# Editing a minibinder against a DUF1795 protein

The target was a DUF1795 domain-containing protein from Xanthomonadaceae.

Target sequence: MFTMNEGSLAIPASWKDETINLLTTVRGGGSGLSFTISRDSLPWGMGFDSFARKEIDAIASSLKEYEQLAREPMQVDGEDAVLSEFRWSSAQGPIHQCMVLTARGQRALIFTASMQGLLSAEQKQQVLELIGTFRFKQEQAQAEAE

Starting binder sequence: GASFNVRYDPDDPASVVRAIRYLANRQIRDVLKYPDAFLAAFPELNFPLVRAVMRGYLADGAFERFSRSVDEFAERRRRQ

Computed backbone of the complex, before any changes:
């Protein structure tokens, strides 16, 4: 069973859910801030620290005029996480991103706030508070009880 | 895996450029990690615009890798 906010579909268990969530500010009120949630899987045998380092370094080496603004450990729902805040160039000016990577088991989540222009300190705090409200589902505990 | 959703007019170059920028500005990690999924959002006739916009975003080495992904994707699609 695949469940989303609007309802459910009887999707076979052999299908992968590769949902990406994109949230933007309400129409007419946005400053260009957007928020995405991406999913990934850690390769077999790779720890979270190695995964996060590889992901952040790959971005850093790929983007024009990349500038690291922060790279800090943090926690998301009690799991290890890494904040990578950076800026890079587009033809229309700088892109500012706050990216938080976390994982539980082999399932990674990547939270990204994006702004064309600069994120203010207040916007960054709001993004980090929003990410701090995330809670992993308790399905692991239910499966172990069986 | 990655999913790329955007509405645009493939016959209007300005619309195509806006679509490329919209996705890249918001999902740059996904674009870089899953270029085939990104390229699947555009018809082959728009790949020169995709290359031109991404040249402005990517460092030289990353652009060369991305450009190679464009060539390989286009070749695979022609063989199908």
């Amino acid at each position: 069973m695949f469940t989303m906010n609007e309802g459910s579909l009887a999707i076979p268990a052999s299908w992968k859910d590769e949902t990406i969530n994109l949230l933007t500010t309400v129409r007419g009120g946005g400053s260009g801030l957007s928020f995405t949630i991406s999913r990934d899987s850690l390769p077999w045998g790779m720890g979270f620290d190695s995964f996060a380092r590889k992901e952040i370094d790959a971005i850093a080496s790929s983007l024009k005029e990349y500038e690291q603004l922060a790279r800090e450990p943090m926690q998301v729902d009690g799991e290890d996480a890494v904040l990578s805040e950076f800026r890079w160039s587009s033809a229309q000016g700088p892109i500012h991103q706050c990216m938080v990577l976390t994982a539980r088991g082999q399932r990674a989540l990547i939270f990204t706030a994006s702004m064309q222009g600069l994120l203010s300190a207040e916007q960054k705090q709001q993004v980090l508070e929003l990410i701090g409200t995330f809670r992993f589902k308790q399905e692991q505990a239910q499966a172990e009880a069986e | 895996g990655a999913s790329f959703n955007v509405r645009y007019d493939p016959d209007d170059p300005a619309s195509v450029v806006r679509a490329i920028r919209y996705l890249a500005n918001r999902q740059i990690r996904d674009v870089l990690k899953y270029p085939d999924a990104f390229l699947a959002a555009f018809p082959e006739l728009n790949f020169p615009l995709v290359r031109a916009v991404m040249r402005g975003y990517l460092a030289d080495g990353a652009f060369e890798r991305f450009s190679r992904s464009v060539d390989e994707f286009a070749e695979r699609r022609r063989r199908q």

Every structure and binding outcome here came from prediction, not from measurement.

## Candidate 1: A59L

The binder was altered by A59L, and its predicted grip on the target loosened greatly. Binder A59 sat in a loop, where it made a backbone-to-backbone hydrogen bond with target S62. With leucine there, the binder could not be placed reliably. Leucine offers the same backbone groups, so its bulk was the likely problem. The starting design remained the template, the best design so far and the basis for the next edit.

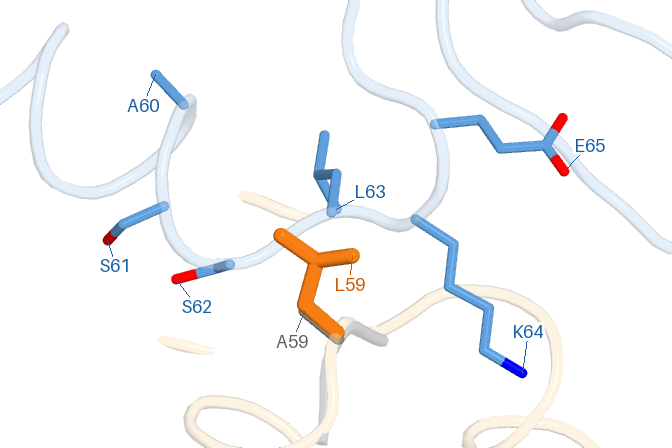
A59L laid onto the earlier pose, with the old side chain gray, the new one orange, and target residues including S62, L63 and K64 blue. The close-ups each come from a single predicted structure, whose polar contacts are dashed; the text follows the consensus of the predictions, so the two can differ.

## Candidate 2: R29K

When R29K was tried, the template was predicted to be much the better binder. From helix 2, binder R29 formed salt bridges with target D40 and E55 and lay against I59 and I110. Lysine kept the charge but gave no convincing complex. The site probably needed arginine's longer reach and broad guanidinium group to engage both carboxylates.

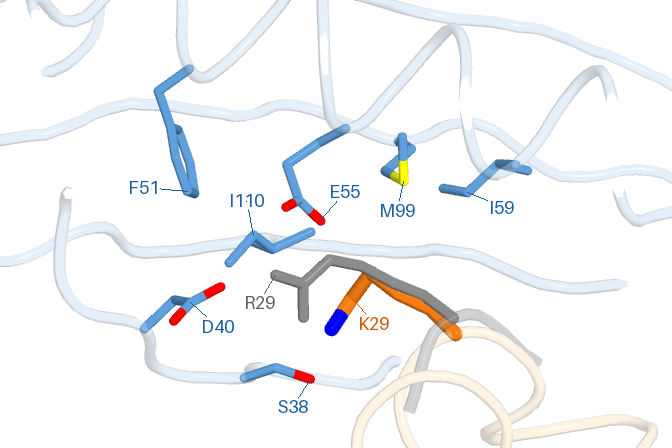
R29K beside target D40, E55, I59 and I110.

## Candidate 3: I28E

I28E was strongly unfavorable for predicted binding. Binder I28, also in helix 2, rested against target L63 and W88, and the glutamate version found no dependable pose. Burying a carboxylate against these hydrophobic side chains would be expected to strip away its water with little compensation.

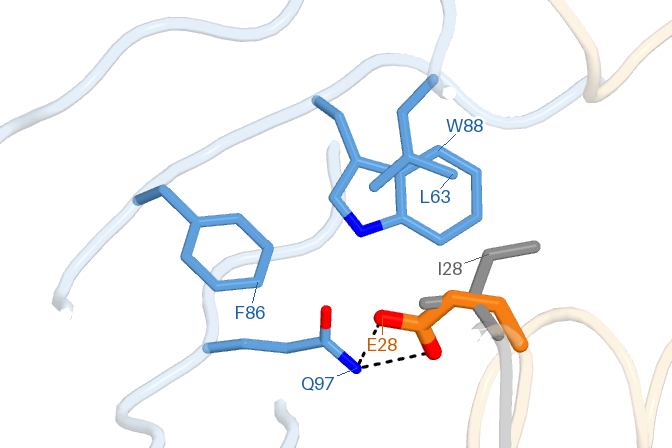
I28E beside target L63, F86, W88 and Q97.

## Candidate 4: R21N

With R21N, the binder was predicted to bind far better. Arginine and asparagine at this helix 1 position both touched target Q92, so the local contacts did not explain the gain. Elsewhere, binder Y57 acquired a hydrogen bond to the backbone of target A91. Perhaps the shorter, neutral side chain let that target loop settle differently. This candidate became the template.

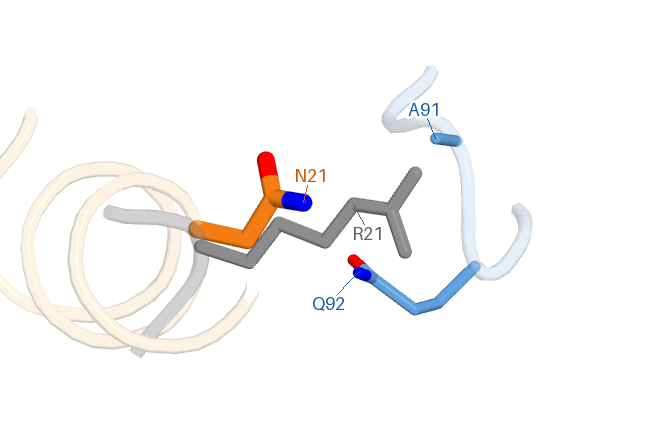
R21N beside target A91 and Q92.

## Candidate 5: A59V

The edit A59V sharply weakened the binder's modelled hold. Where alanine had bonded to the backbone of target S62, valine left no trustworthy pose. As with leucine, the result suggested that this close approach of the two main chains left little room for a branched side chain.

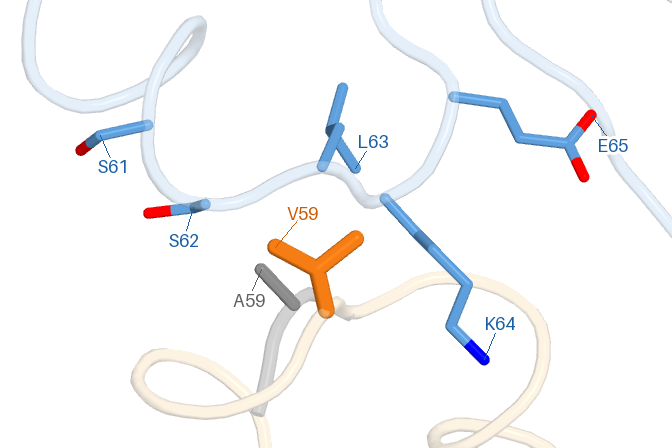
A59V laid onto the earlier pose, near target S62, L63 and K64.

## Candidate 6: L58S

Against L58S, the template remained by far the better predicted binder. Binder L58, a loop residue, only grazed target S62, L63 and K64, yet the serine variant could not be docked with confidence. Such faint contacts did not account for the loss. Leucine may have supported the binder's own structure, positioning its neighbors Y57 and A59 for their backbone hydrogen bonds.

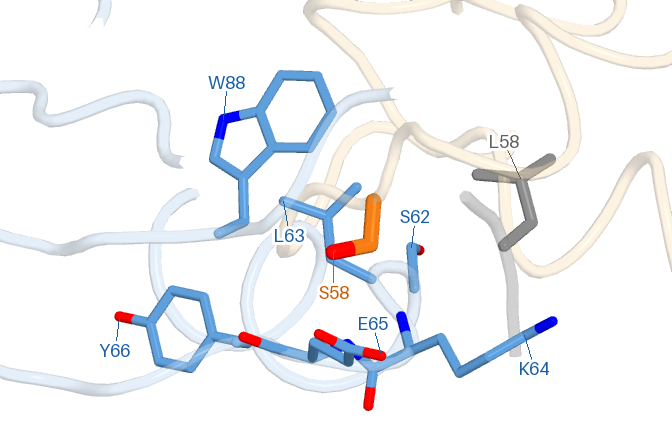
L58S laid onto the earlier pose, near target S62, L63 and K64.

## Candidate 7: R26Y

For computed binding, R26Y was highly unfavorable. Binder R26 in helix 1 leaned on target S34, a strand residue, and tyrosine gave no well-defined complex. No salt bridge had been at stake, but a rigid ring may have fitted poorly where a flexible chain had lain.

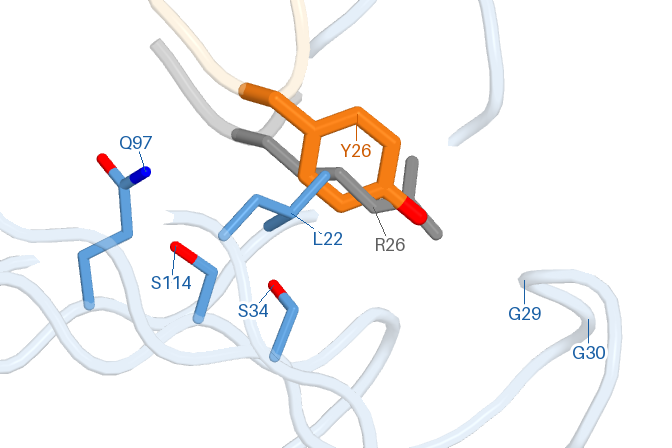
R26Y beside target L22, S34, Q97 and S114.

## Candidate 8: R55W

Once R55W was made, the binder was expected to bind far worse. Binder R55 in helix 4 had hydrogen-bonded to target K64 through its backbone, while the tryptophan variant had no reliable placement. Tryptophan could in principle make that bond too, so the cause was unclear and may have lain in the binder's local conformation.

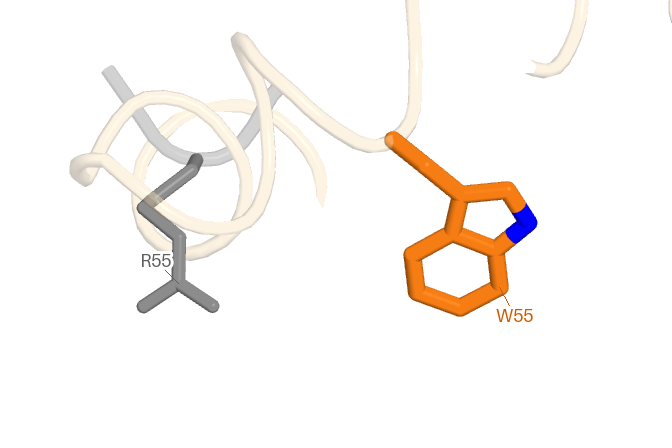
R55W laid onto the earlier pose, with no target residue close enough to be drawn.

## Candidate 9: Y57T

The binder was changed by Y57T, which loosened its predicted grip. At this helix 4 position, threonine kept the hydrogen bonds to the backbones of target K64 and A91 and the contact with W88, but no longer lay against S90. Binder R29 also lost contact with target M99, and binder L32 with target S62. A small polar side chain seemed to seat the binder less snugly.

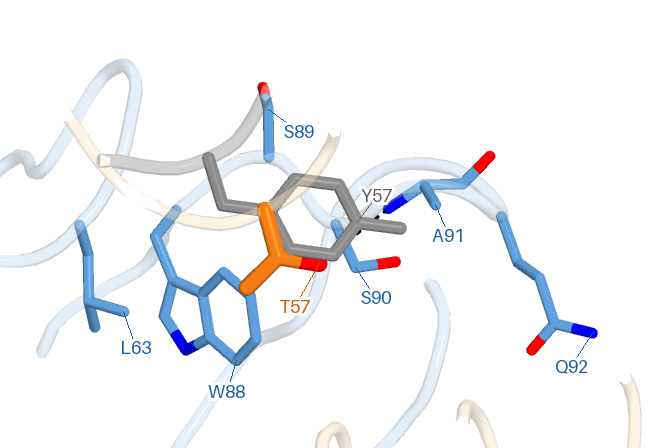
Y57T beside target L63, W88, S90 and A91.

## Candidate 10: V70I

With V70I, the template was roughly matched in predicted binding. Neither valine nor isoleucine at this helix 5 position made a persistent contact with the target, so the extra carbon presumably had little to offer. The edit was not kept.

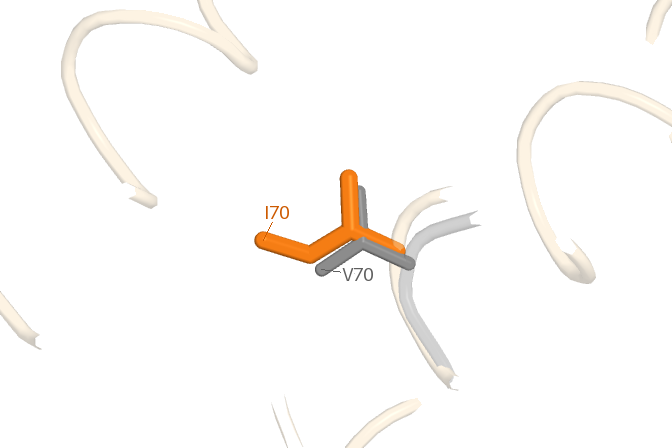
V70I, with no target residue close enough to be drawn.

## Candidate 11: I28S

I28S proved very unfavorable for modelled binding. Isoleucine's packing against target L63 and W88 gave way to an uncertain pose. Since serine is neutral, charge alone could not explain both this result and the glutamate one. Loss of hydrophobic surface was the likelier common cause.

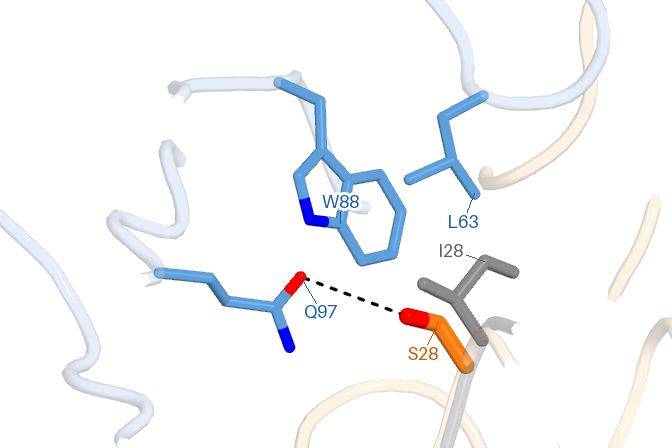
I28S beside target L63, W88 and Q97.

## Candidate 12: E75A

With E75A, the binder was predicted to bind about equally well. This helix 5 position had no lasting target contact before or after. The backbone of binder A2 gained a hydrogen bond to target E18, while binder R26 lost its contact with target S34, with no evident net benefit. The template stayed as it was.

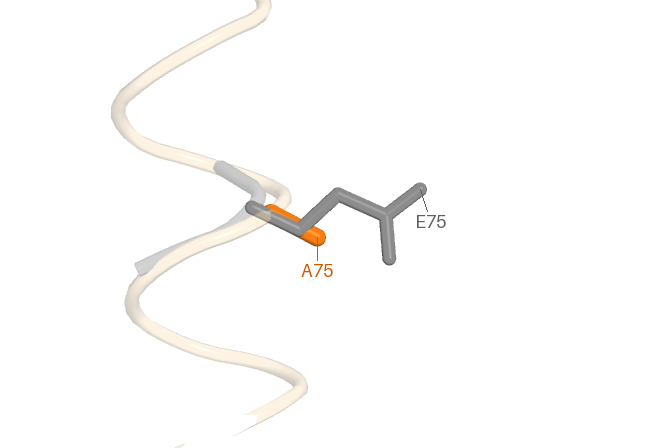
E75A, with no target residue near enough to appear.

## Candidate 13: G56E

The binder was altered by G56E, and its predicted grip tightened. Both glycine and glutamate at this helix 4 position only brushed target K64, so no new contact explained the improvement. Glutamate may have steadied the helix, which glycine tends to destabilize, or felt a loose attraction to the lysine. The edit joined R21N in the template.

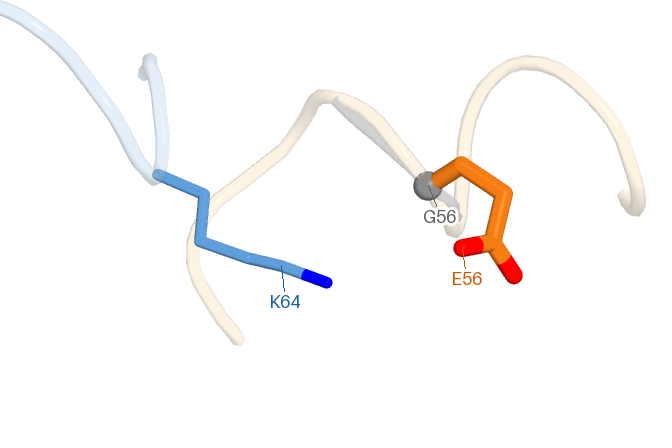
G56E beside target K64.

## Candidate 14: Y57F

When Y57F went in, the template was outperformed in predicted binding. Phenylalanine gave up the hydrogen bond to target A91, kept the backbone pairing with K64 and the packing against W88 and S90, and added a contact with L63. Elsewhere, binder S3 gained a hydrogen bond to the backbone of target E18, and binder N21 and R29 picked up packing against target Q92 and D40, respectively. Nonpolar fit apparently mattered more here than the hydroxyl did. The edit was carried forward.

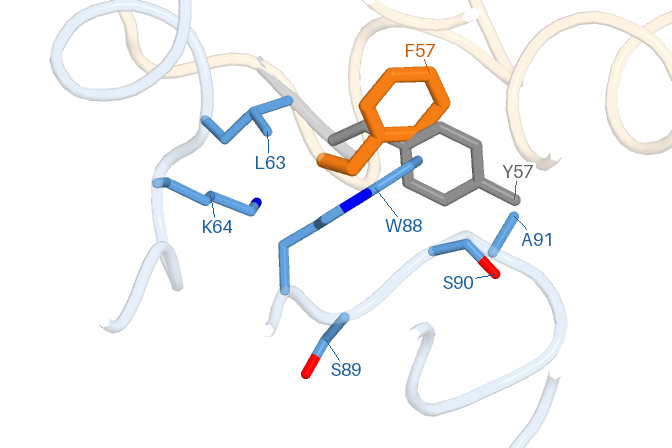
Y57F beside target L63, K64, W88, S90 and A91.

## Candidate 15: F57V

F57V had essentially no effect on predicted binding. Valine retained the backbone bond with target K64 and the contacts with W88 and S90, though not L63. Binder N25 lost a hydrogen bond to target S90, and binder L32 lost contact with target I59. A ring thus seemed dispensable. Similarly shaped threonine had done worse than tyrosine on an earlier template, which pointed to polarity more than size. The template kept phenylalanine.

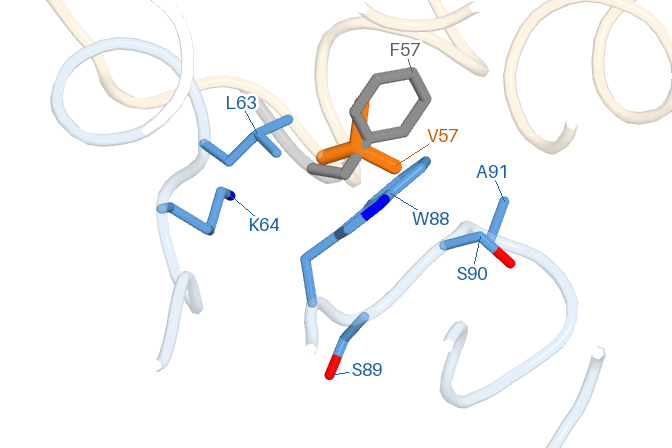
F57V beside target L63, K64, W88 and S90.

## Candidate 16: I28G

With I28G, the binder was expected to bind far worse. Glycine removed the side chain that had covered target L63 and W88, and no credible pose emerged. It may also have weakened helix 2, but lost hydrophobic packing was the explanation that fitted glutamate, serine and glycine alike.

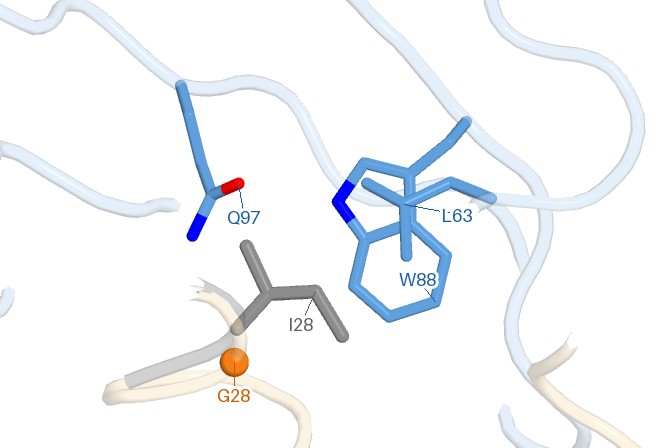
I28G beside target L63, W88 and Q97.

## Candidate 17: N25I

The edit N25I left the binder's modelled grip about as it was. In helix 1, binder N25 had hydrogen-bonded to target S90 and Q92. Isoleucine replaced those bonds with packing against target S90 and Q116, keeping the contact with I95 and the backbone bond to Q97. Binder R26 lost its contact with target S34. The new packing appeared to offset the losses, and the edit was not adopted.

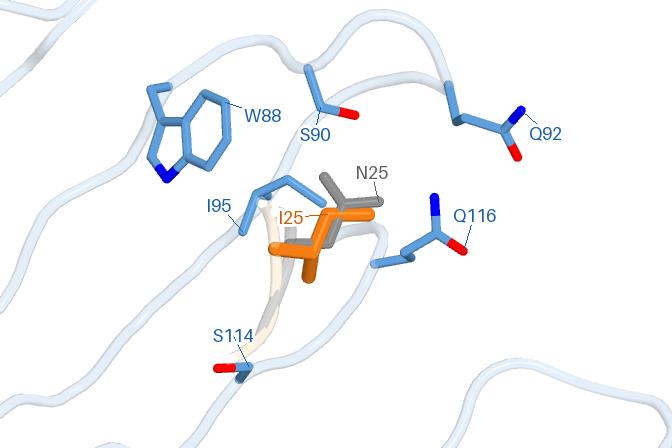
N25I beside target S90, Q92, I95 and Q116.

## The best design and what the target favored

The best design was candidate 14, which carried R21N, G56E and Y57F. Its interface was modelled with confidence, and it was predicted to bind far better than the starting design.

Final binder sequence: GASFNVRYDPDDPASVVRAINYLANRQIRDVLKYPDAFLAAFPELNFPLVRAVMREFLADGAFERFSRSVDEFAERRRRQ

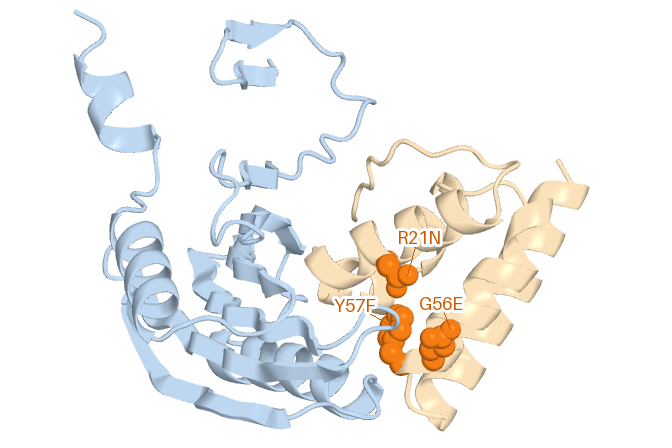
The final complex, with the target pale blue, the binder pale orange, and the side chains changed by R21N, G56E and Y57F as orange spheres.

The predictions favored a binder that covered target L63 and W88 with nonpolar side chains. Binder position 28 needed isoleucine among the residues tried, while position 57 did about equally well with phenylalanine or valine. Beside this patch, the acidic target pair D40 and E55 favored arginine at binder position 29. Binder K33 bridged to the same pair, and binder Y34 and D30 hydrogen-bonded to target D40 and S38, respectively, though these positions were never edited.

Main-chain hydrogen bonds joined binder positions 57 and 59 to target K64 and S62. Around them, the predictions favored a binder with a small alanine at 59, with R55 and L58 retained, and with glutamate over glycine at 56, where E56 touched target A91 in the final complex. In binder helix 1, asparagine was preferred to arginine at 21, and position 25 accepted either asparagine or isoleucine. The edits at binder positions 70 and 75, away from the interface, made little difference.

The changes to avoid in the binder, by these predictions, were polar residues or glycine at 28, lysine at 29, threonine at 57, serine at 58, branched side chains at 59, and the aromatic replacements tried at 26 and 55.